# Designing a minibinder for a Fusobacterium metallo-endopeptidase

The target is an ImmA/IrrE family metallo-endopeptidase from Fusobacterium.

Target sequence: MVDVINIPRRVKNLVDKWGTANPFSLCKYLGILIIYKDLGEIKGYSMKRLGKKLICINENLNEVDKLFTCAHEMGHLLCHNFEDLKFLKENTNLVNISSYENEANLFAKELLKDNQCWCRYSKINPKYWEIFR

Starting minibinder: SKASKKALKEFKKELKSIVKEGKKNGQPGSFETVEALFSAYGKATKKLEKKEKKQAKKLLFAAMNEAPKQNKELEAAQAAESSSQ

Predicted starting complex, target first:
């Protein structure tokens, strides 16, 4: 049986510990390097190597999409084992990969739930409607 | 189209060069190598049609898996040397 990760509790503990829900501020406190590059249609990626963590955000995203992407990639870095994620992408069709992406989306949703700019934008933008379900 | 397929072939060649350069420099899974792979993808997708974009994404992730795998082997060797000191 796969262990169930309590995403809302992890987000609450993170916010309580650092006193902010801003993903860019949290990355600074957590020592997560943020870089910006043109990634085509890829919104962002994250990487962990030798205890160091990095998030790359597609420079072409608007500010609200950058905000969500940062929070989403934090979800991967803080909640997922990258070896398992890489294996799932290579060896399974969609179900396990979809589960990890759903967890990262839930992490971002919980982290940004009180951010007015994102909440307003996500309510009117169809690409985020699946996340609210 | 011929242009999209040519761009995909050039992208594949560029990915191989990036991975080879990282390996040559002893950094086959470094942040710099992975960043270069994604940057190459970003440039290439501007010239690719839907079918070639799907193939390019597969090639990108294959190159990413190769780079981290090689780096893990190097890290294991380095860790073994450090613990013997």
């Amino acid at each position: 049986m796969v262990d169930v990760i309590n995403i809302p509790r992890r987000v609450k503990n993170l916010v309580d510990k650092w006193g902010t829900a801003n993903p860019f501020s949290l990355c600074k406190y957590l020592g997560i390097l943020i870089i910006y590059k043109d990634l085509g249609e890829i919104k962002g990626y994250s990487m962990k190597r030798l205890g160091k963590k990095l998030i790359c955000i597609n420079e072409n995203l608007n500010e609200v999409d950058k905000l969500f992407t940062c929070a989403h990639e934090m979800g991967h870095l803080l909640c997922h084992n990258f070896e398992d994620l890489k294996f799932l992408k290579e060896n399974t069709n969609l179900v396990n990969i979809s589960s990890y992406e759903n967890e990262a989306n839930l992490f971002a949703k919980e982290l940004l739930k009180d951010n007015q700019c994102w909440c307003r934008y996500s309510k009117i933008n169809p690409k985020y409607w699946e996340i609210f379900r | 189209s011929k242009a999209s397929k040519k761009a995909l072939k050039e992208f594949k060649k560029e990915l191989k060069s990036i991975v080879k350069e990282g390996k040559k420099n002893g950094q086959p899974g470094s942040f710099e190598t992975v960043e270069a792979l994604f940057s190459a993808y970003g440039k290439a997708t501007k010239k690719l049609e839907k079918k070639e974009k799907k193939q390019a994404k597969k090639l990108l992730f294959a190159a990413m898996n190769e780079a981290p795998k090689q780096n893990k082997e190097l890290e294991a060797a380095q860790a073994a040397e450090s613990s013997s000191q």

All structures and effects here are computed rather than measured, with each effect drawn from a comparison of predicted interfaces.

## Helix 2 and the target's strands

Problem: What does F31Y+F38M, in the binder's second helix, do to the starting design?

Solution: Predicted affinity is lower, and the start remains the incumbent. Binder F31 originally rests against target M47, R49, K52 and L54, and F38 against target L39, I42 and Y45. The candidate cannot be placed reliably. An added hydroxyl or a lost ring could disturb these largely nonpolar contacts, but the effects cannot be separated.

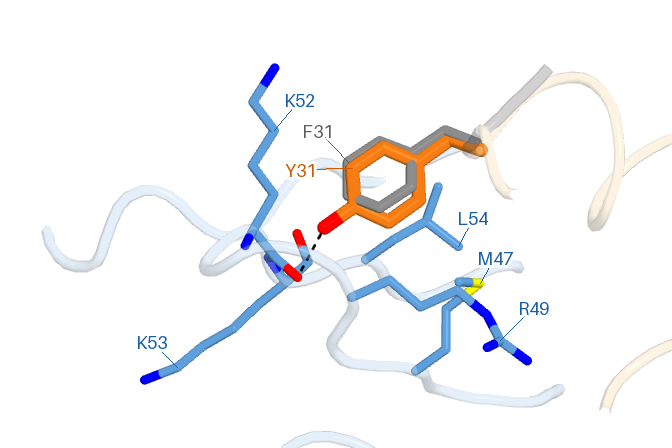
F31Y beside target M47, R49, K52, K53 and L54, with the old side chain gray, the new one orange and target residues blue. The close-ups each come from a single predicted structure, whose polar contacts are dashed; some don't hold up in repeat predictions, and the text doesn't count them.

Problem: How does G42A, further along helix 2, fare?

Solution: It is predicted to improve binding greatly and becomes the incumbent. Glycine only grazes target loop residues D38, L39 and G40, whereas alanine settles against D38 and L39. Its methyl group probably fills a small gap, and may also steady the helix.

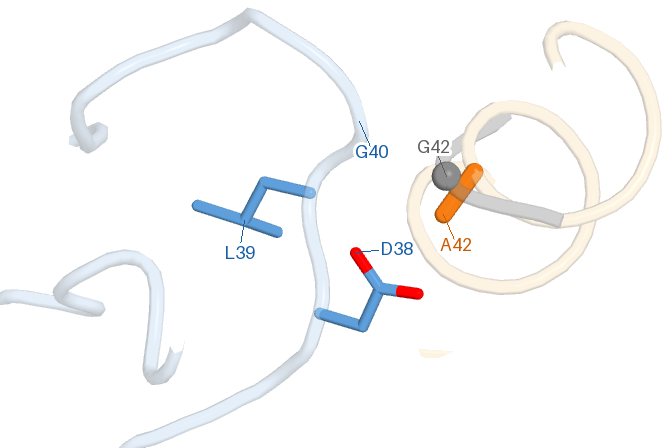
G42A beside target D38, L39 and G40.

## Binder positions at the margins of the interface

Problem: What follows from F61Y+P68A in helix 3?

Solution: Predicted affinity is higher, and both mutations carry forward. Binder position 61 goes from no lasting contact to a light touch on target I42, while position 68 has no stable partner before or after. These contacts explain little. Replacing proline may regularize the helix, though neither mutation is tested alone.

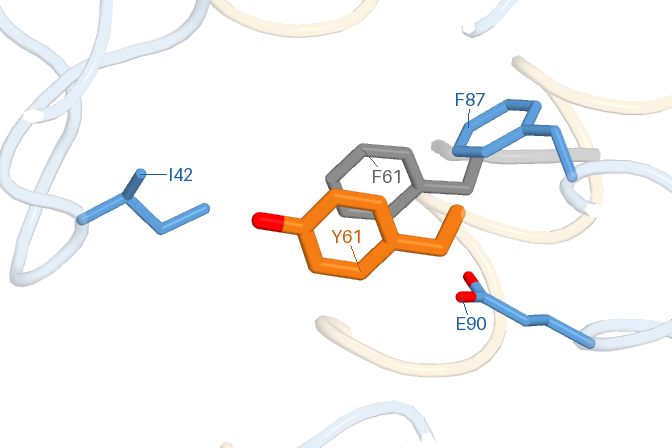
F61Y with target I42, F87 and E90.

Problem: What happens when L37A+M64A trims side chains in helices 2 and 3?

Solution: The pair is predicted to improve binding and joins the incumbent. Neither position holds a steady target contact before or after, but the binder shifts. Its K57 gains a salt bridge to target E41, and its N65 packs against target L85 and hydrogen-bonds to that residue's backbone. Binder E35 loses its salt bridge to target K37. The smaller side chains may let the helices settle differently.

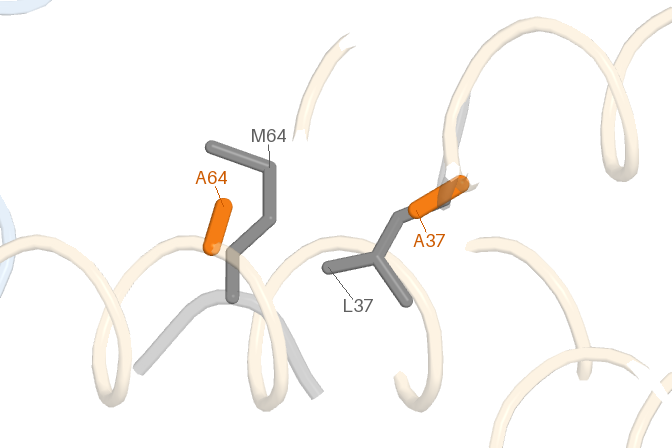
M64A and L37A, with no target residue near enough to draw.

## Helix 3 and the target surface around L50 and E83

Problem: How does A68L+N71V in helix 3 compare with the incumbent?

Solution: Predicted affinity is much lower, so the candidate is dropped. Binder position 68 trades a brush with target F82 for packing against target D84. Binder N71 hydrogen-bonds to target R49 and the K48 backbone, which valine's side chain cannot do, and V71 merely skims R49. Both the lost bonds and a greasy leucine beside an acid could contribute.

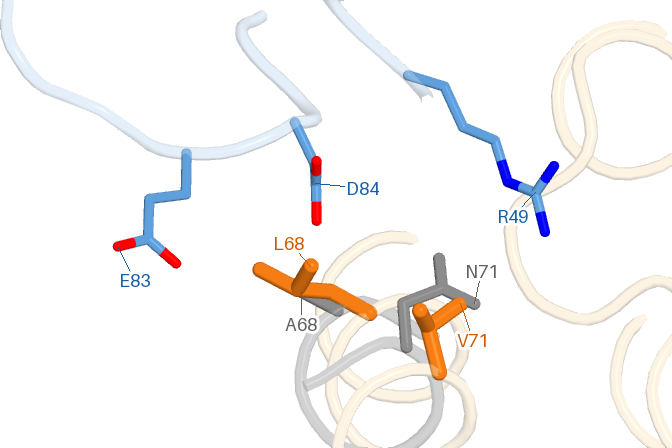
N71V and A68L near target R49, E83 and D84, with the old binder laid onto the new pose.

Problem: What is the effect of Y61D+K72R in the same helix?

Solution: It is predicted to impair binding and is not kept. Binder K72 lies against target E83 and forms a salt bridge with it; arginine, despite its matching charge, only grazes target F82 and E83. Binder D61 loses the touch on target I42, and the bridge from binder K57 to target E41 disappears. Either mutation could be responsible.

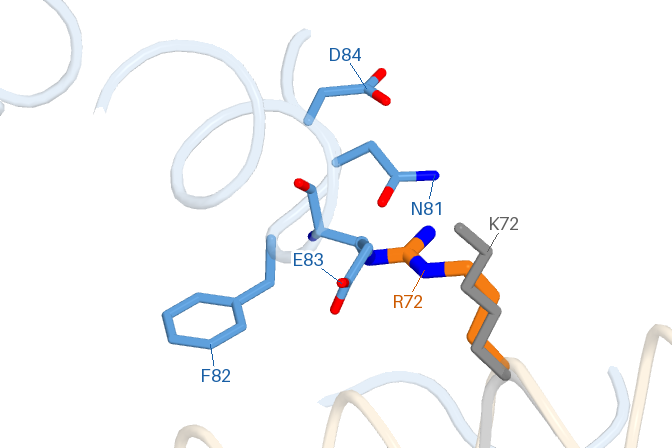
K72R with target N81, F82, E83 and D84.

Problem: What comes of placing two aromatic rings on helix 3 with K69F+E75Y?

Solution: Predicted affinity is lower, and the incumbent stays. Binder position 69 has no regular partner in either form. Tyrosine preserves E75's packing against target L50 but not its hydrogen bonds to the backbone of target L50 and G51. Binder N65 also loses its bond to target L85, and K72 its packing against target E83, so the cost may arise there.

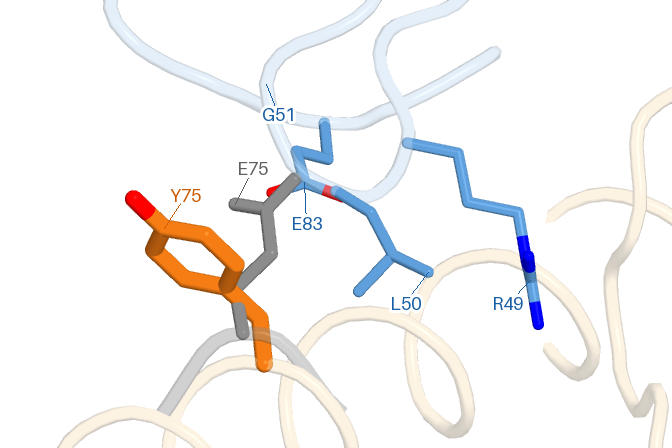
E75Y with target R49, L50, G51 and E83.

Problem: What does the charge reversal E75K do alone?

Solution: This mutation is predicted to impair binding and is set aside. Lysine leaves target L50 and G51 for a faint contact with target E83. Binder N65 and N71 also lose their bonds to the backbone of target L85 and K48, respectively. A positive charge near target R49 may unsettle the helix.

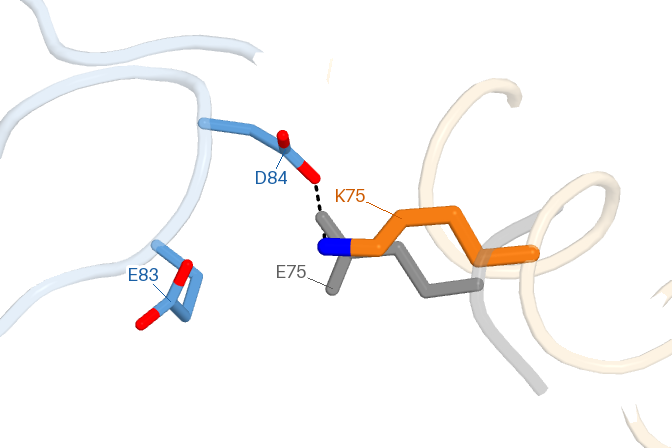
E75K near target E83 and D84, with the old binder superimposed on the new pose.

## Around the target's D38–I42 loop and R49

Problem: How does the bulkier helix 2 pair F38Y+A42V fare?

Solution: Predicted affinity is far lower, and neither mutation is kept. Binder Y38 still meets target L39, I42 and Y45, while V42 adds target G40 to alanine's partners. Elsewhere, binder L74 gains target L50, but N65 loses target L85. The extra bulk may alter how the binder sits, even with local contacts preserved.

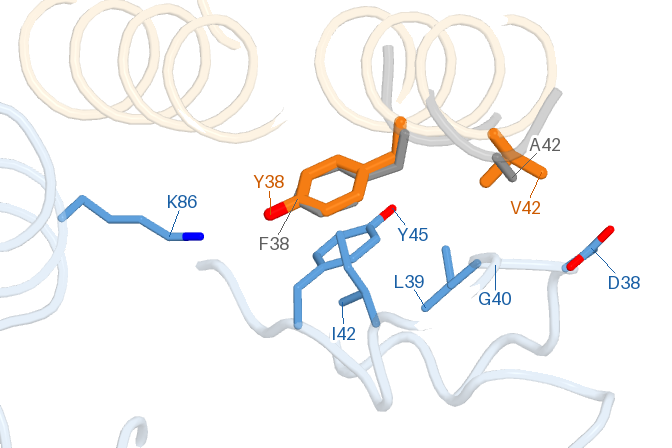
F38Y and A42V with target D38, L39, G40, I42, Y45 and K86.

Problem: What does K57L+N65P change in helix 3?

Solution: It is predicted to impair binding severely and is discarded. Leucine keeps lysine's contact with target I42 but cannot form the salt bridge to target E41. Binder position 65 moves from target L85 and K89 to K86 and E90, losing its hydrogen bond. In the shifted pose, binder A68 reaches target S46 and H76, while N71 leaves target K48 and R49. Proline may distort the helix, compounding the lost charge pair.

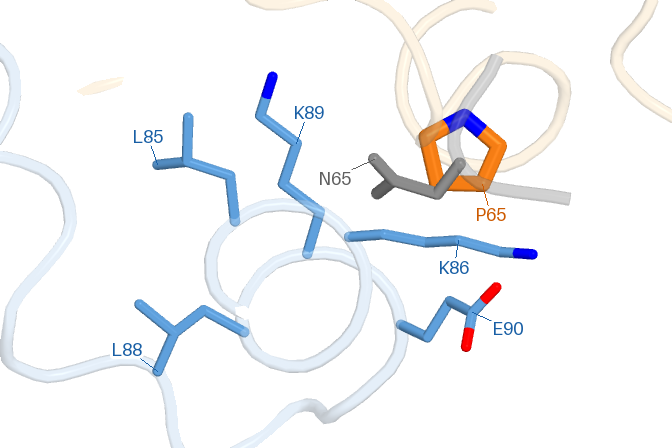
N65P with target L85, K86, L88, K89 and E90.

Problem: What about S30E, in the binder loop before helix 2?

Solution: Predicted affinity is much lower, so serine stays. Both residues only brush target M47 and R49, but binder P28 and G29 lose their backbone hydrogen bonds to R49, which now forms a salt bridge with binder E75. The bond from binder N65 to target L85 also goes. Serine may support a loop shape that glutamate does not.

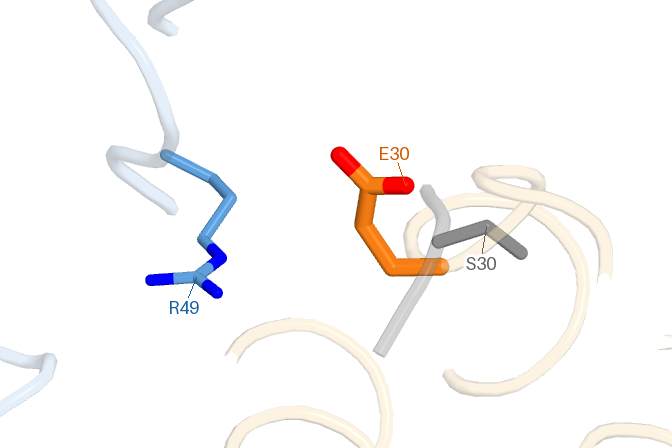
S30E beside target R49.

Problem: How does adding charges to helices 2 and 3 with A42R+A62E turn out?

Solution: The pair is predicted to impair binding greatly and is rejected. Binder A42 sits against target D38 and L39, while A62 has no steady partner. No dependable pose emerges for the candidate. Arginine may be too large for a spot that suits alanine, though A62E could contribute.

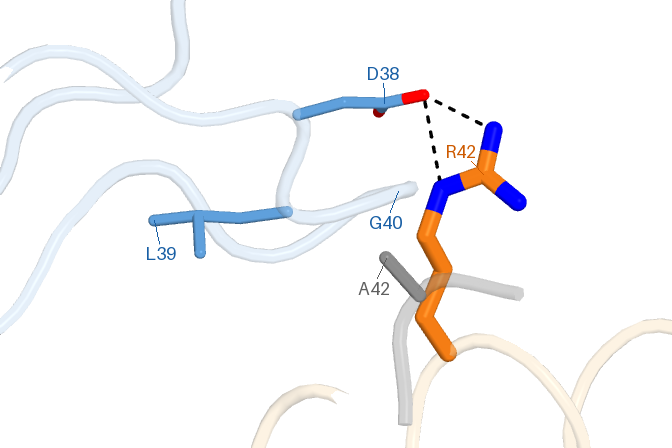
A42R with target D38, L39 and G40.

Problem: What results from V34A+E35K in helix 2?

Solution: Predicted affinity is far lower, leaving the incumbent in place. Shortening binder V34 keeps target M47 but gives up target Y45. Binder position 35 moves from target K37 to I35, perhaps because two lysines repel. Bonds to target R49, E41 and L85 vanish elsewhere. Thinner packing and reversed charge are both plausible causes.

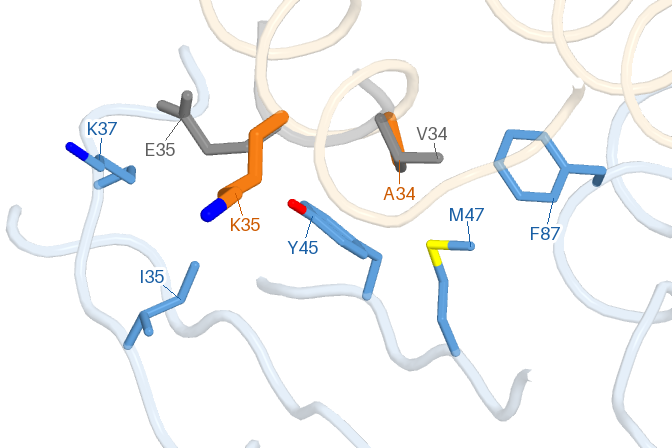
V34A and E35K with target I35, K37, Y45, M47 and F87.

Problem: Where does Q27F+F38R, spanning the binder's loop and helix 2, lead?

Solution: It is predicted to impair binding sharply and is not adopted. Binder Q27 lightly touches target R49, while F38 covers target L39, I42 and Y45. The candidate's placement is too uncertain to assign contacts. Arginine probably suits that hydrophobic patch poorly, but its effect is not isolated.

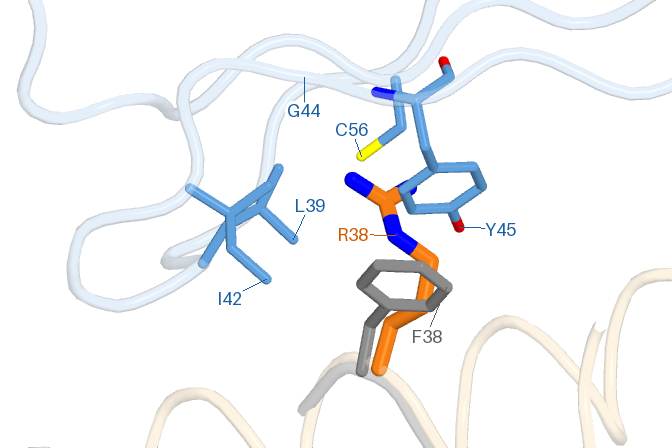
F38R laid onto the earlier design's pose, with target L39, I42, G44, Y45 and C56.

## Polar side chains along helix 3

Problem: How does N65E+E75F affect the design?

Solution: Predicted affinity is much lower, and the incumbent holds. The binder shifts, and neither new residue maintains a target contact. Position 65 gives up target L85 and K89, and position 75 target L50 and G51. Losing both attachments together may loosen helix 3.

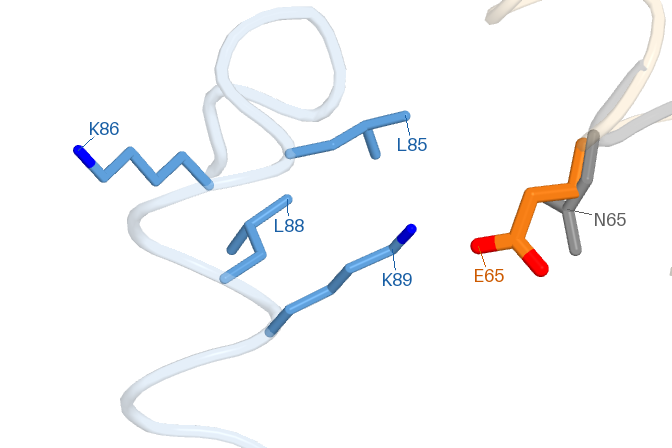
N65E with target L85, K86, L88 and K89.

Problem: What happens with T45K+N71W, in helices 2 and 3?

Solution: This candidate is predicted to impair binding heavily and is dropped. Binder T45 skims target G40 and E41, while N71 bonds to target K48 and R49. With no trustworthy new pose, the cause is uncertain, but tryptophan is much larger than asparagine and cannot reproduce its hydrogen-bonding pattern.

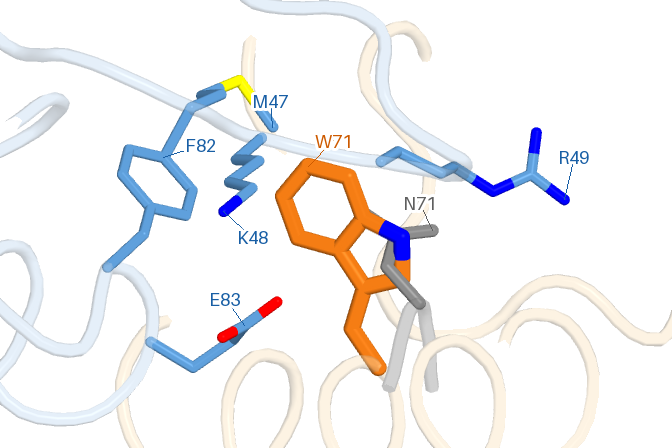
N71W with target M47, K48, R49, F82 and E83.

Problem: What do the two acids of N65D+A76E bring to helix 3?

Solution: Predicted affinity is lower, so neither is retained. Binder position 76 has no lasting contact either way, while D65 loses target L85 and K89. Bonds to target R49, E41 and K48 also disappear. Aspartate resembles asparagine in shape but lacks its hydrogen-bond donor, which the target backbone may require here.

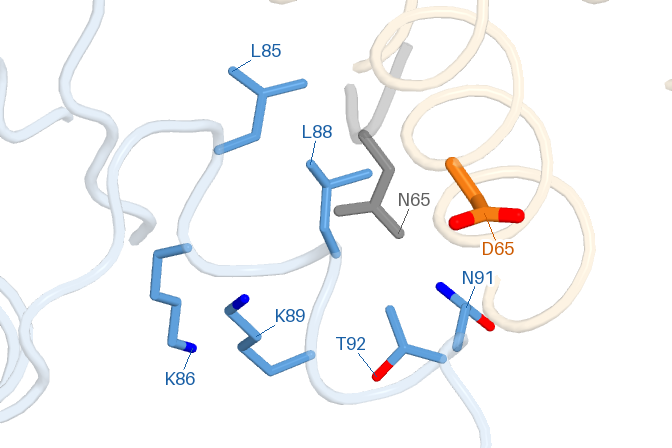
N65D with target L85, K86, L88, K89, N91 and T92.

Problem: How does Q27E+E75A, in the loop and helix 3, compare?

Solution: Predicted affinity is essentially unchanged, and the incumbent remains. Binder position 27 still grazes target R49. Alanine loses E75's bonds to the target backbone and only brushes target L50. Meanwhile, binder N65 transfers its packing and hydrogen bond from target L85 to F87, which binder A64 also contacts. The E75 bonds thus seem dispensable here, although the new contacts or Q27E may compensate.

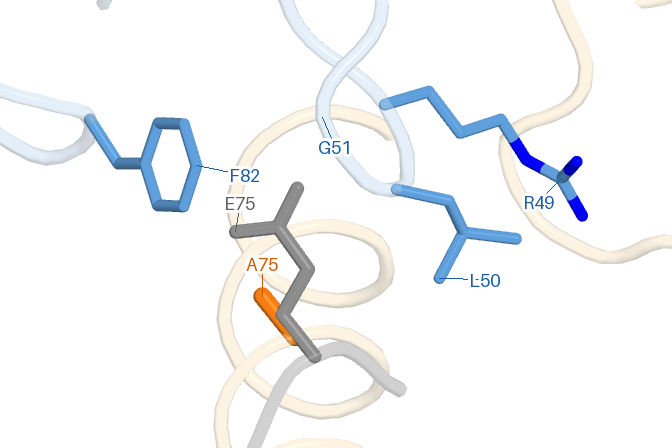
E75A with target R49, L50, G51 and F82.

## The whole interface

The best design carries L37A+G42A+F61Y+M64A+P68A. Its predicted affinity is far higher than the start's, and its interface is modelled with confidence.

Final minibinder: SKASKKALKEFKKELKSIVKEGKKNGQPGSFETVEAAFSAYAKATKKLEKKEKKQAKKLLYAAANEAAKQNKELEAAQAAESSSQ

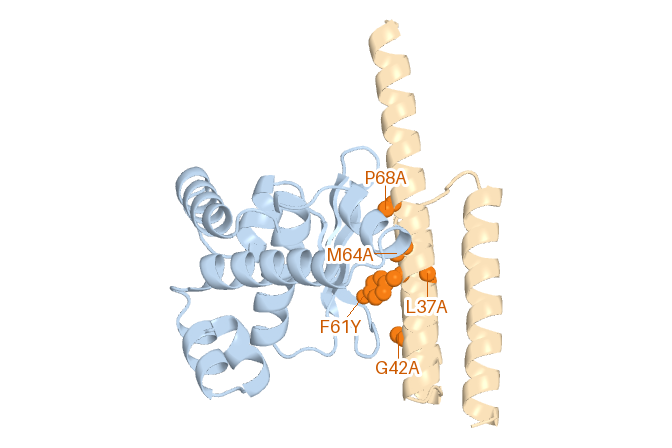
The final complex, with the target pale blue, the binder pale orange and side chains that differ from the start as orange spheres.

The predictions favor a nonpolar face on binder helix 2: F31 against target M47 and L54, V34 against target Y45 and M47, and F38 against target L39, I42 and Y45. The clearest preference is for alanine over glycine at binder position 42. Alanines at 37, 64 and 68 and tyrosine at 61 are favored too, though only as tested in pairs.

Around that face, the favored design makes polar contacts. Binder Y41 and K57 engage target E41, binder K72 pairs with target E83, and the backbone of binder P28 and G29 holds target R49. Asparagines at binder positions 65 and 71 offer compact amides that bond to the target backbone.

The predictions disfavor glutamate at binder position 30 and lysine at 75. Less conclusively, because the mutations come in pairs, they argue against enlarging A42, shrinking V34, reversing the charge of E35, putting proline in helix 3, or replacing F31, F38, K57, N65, N71 or K72.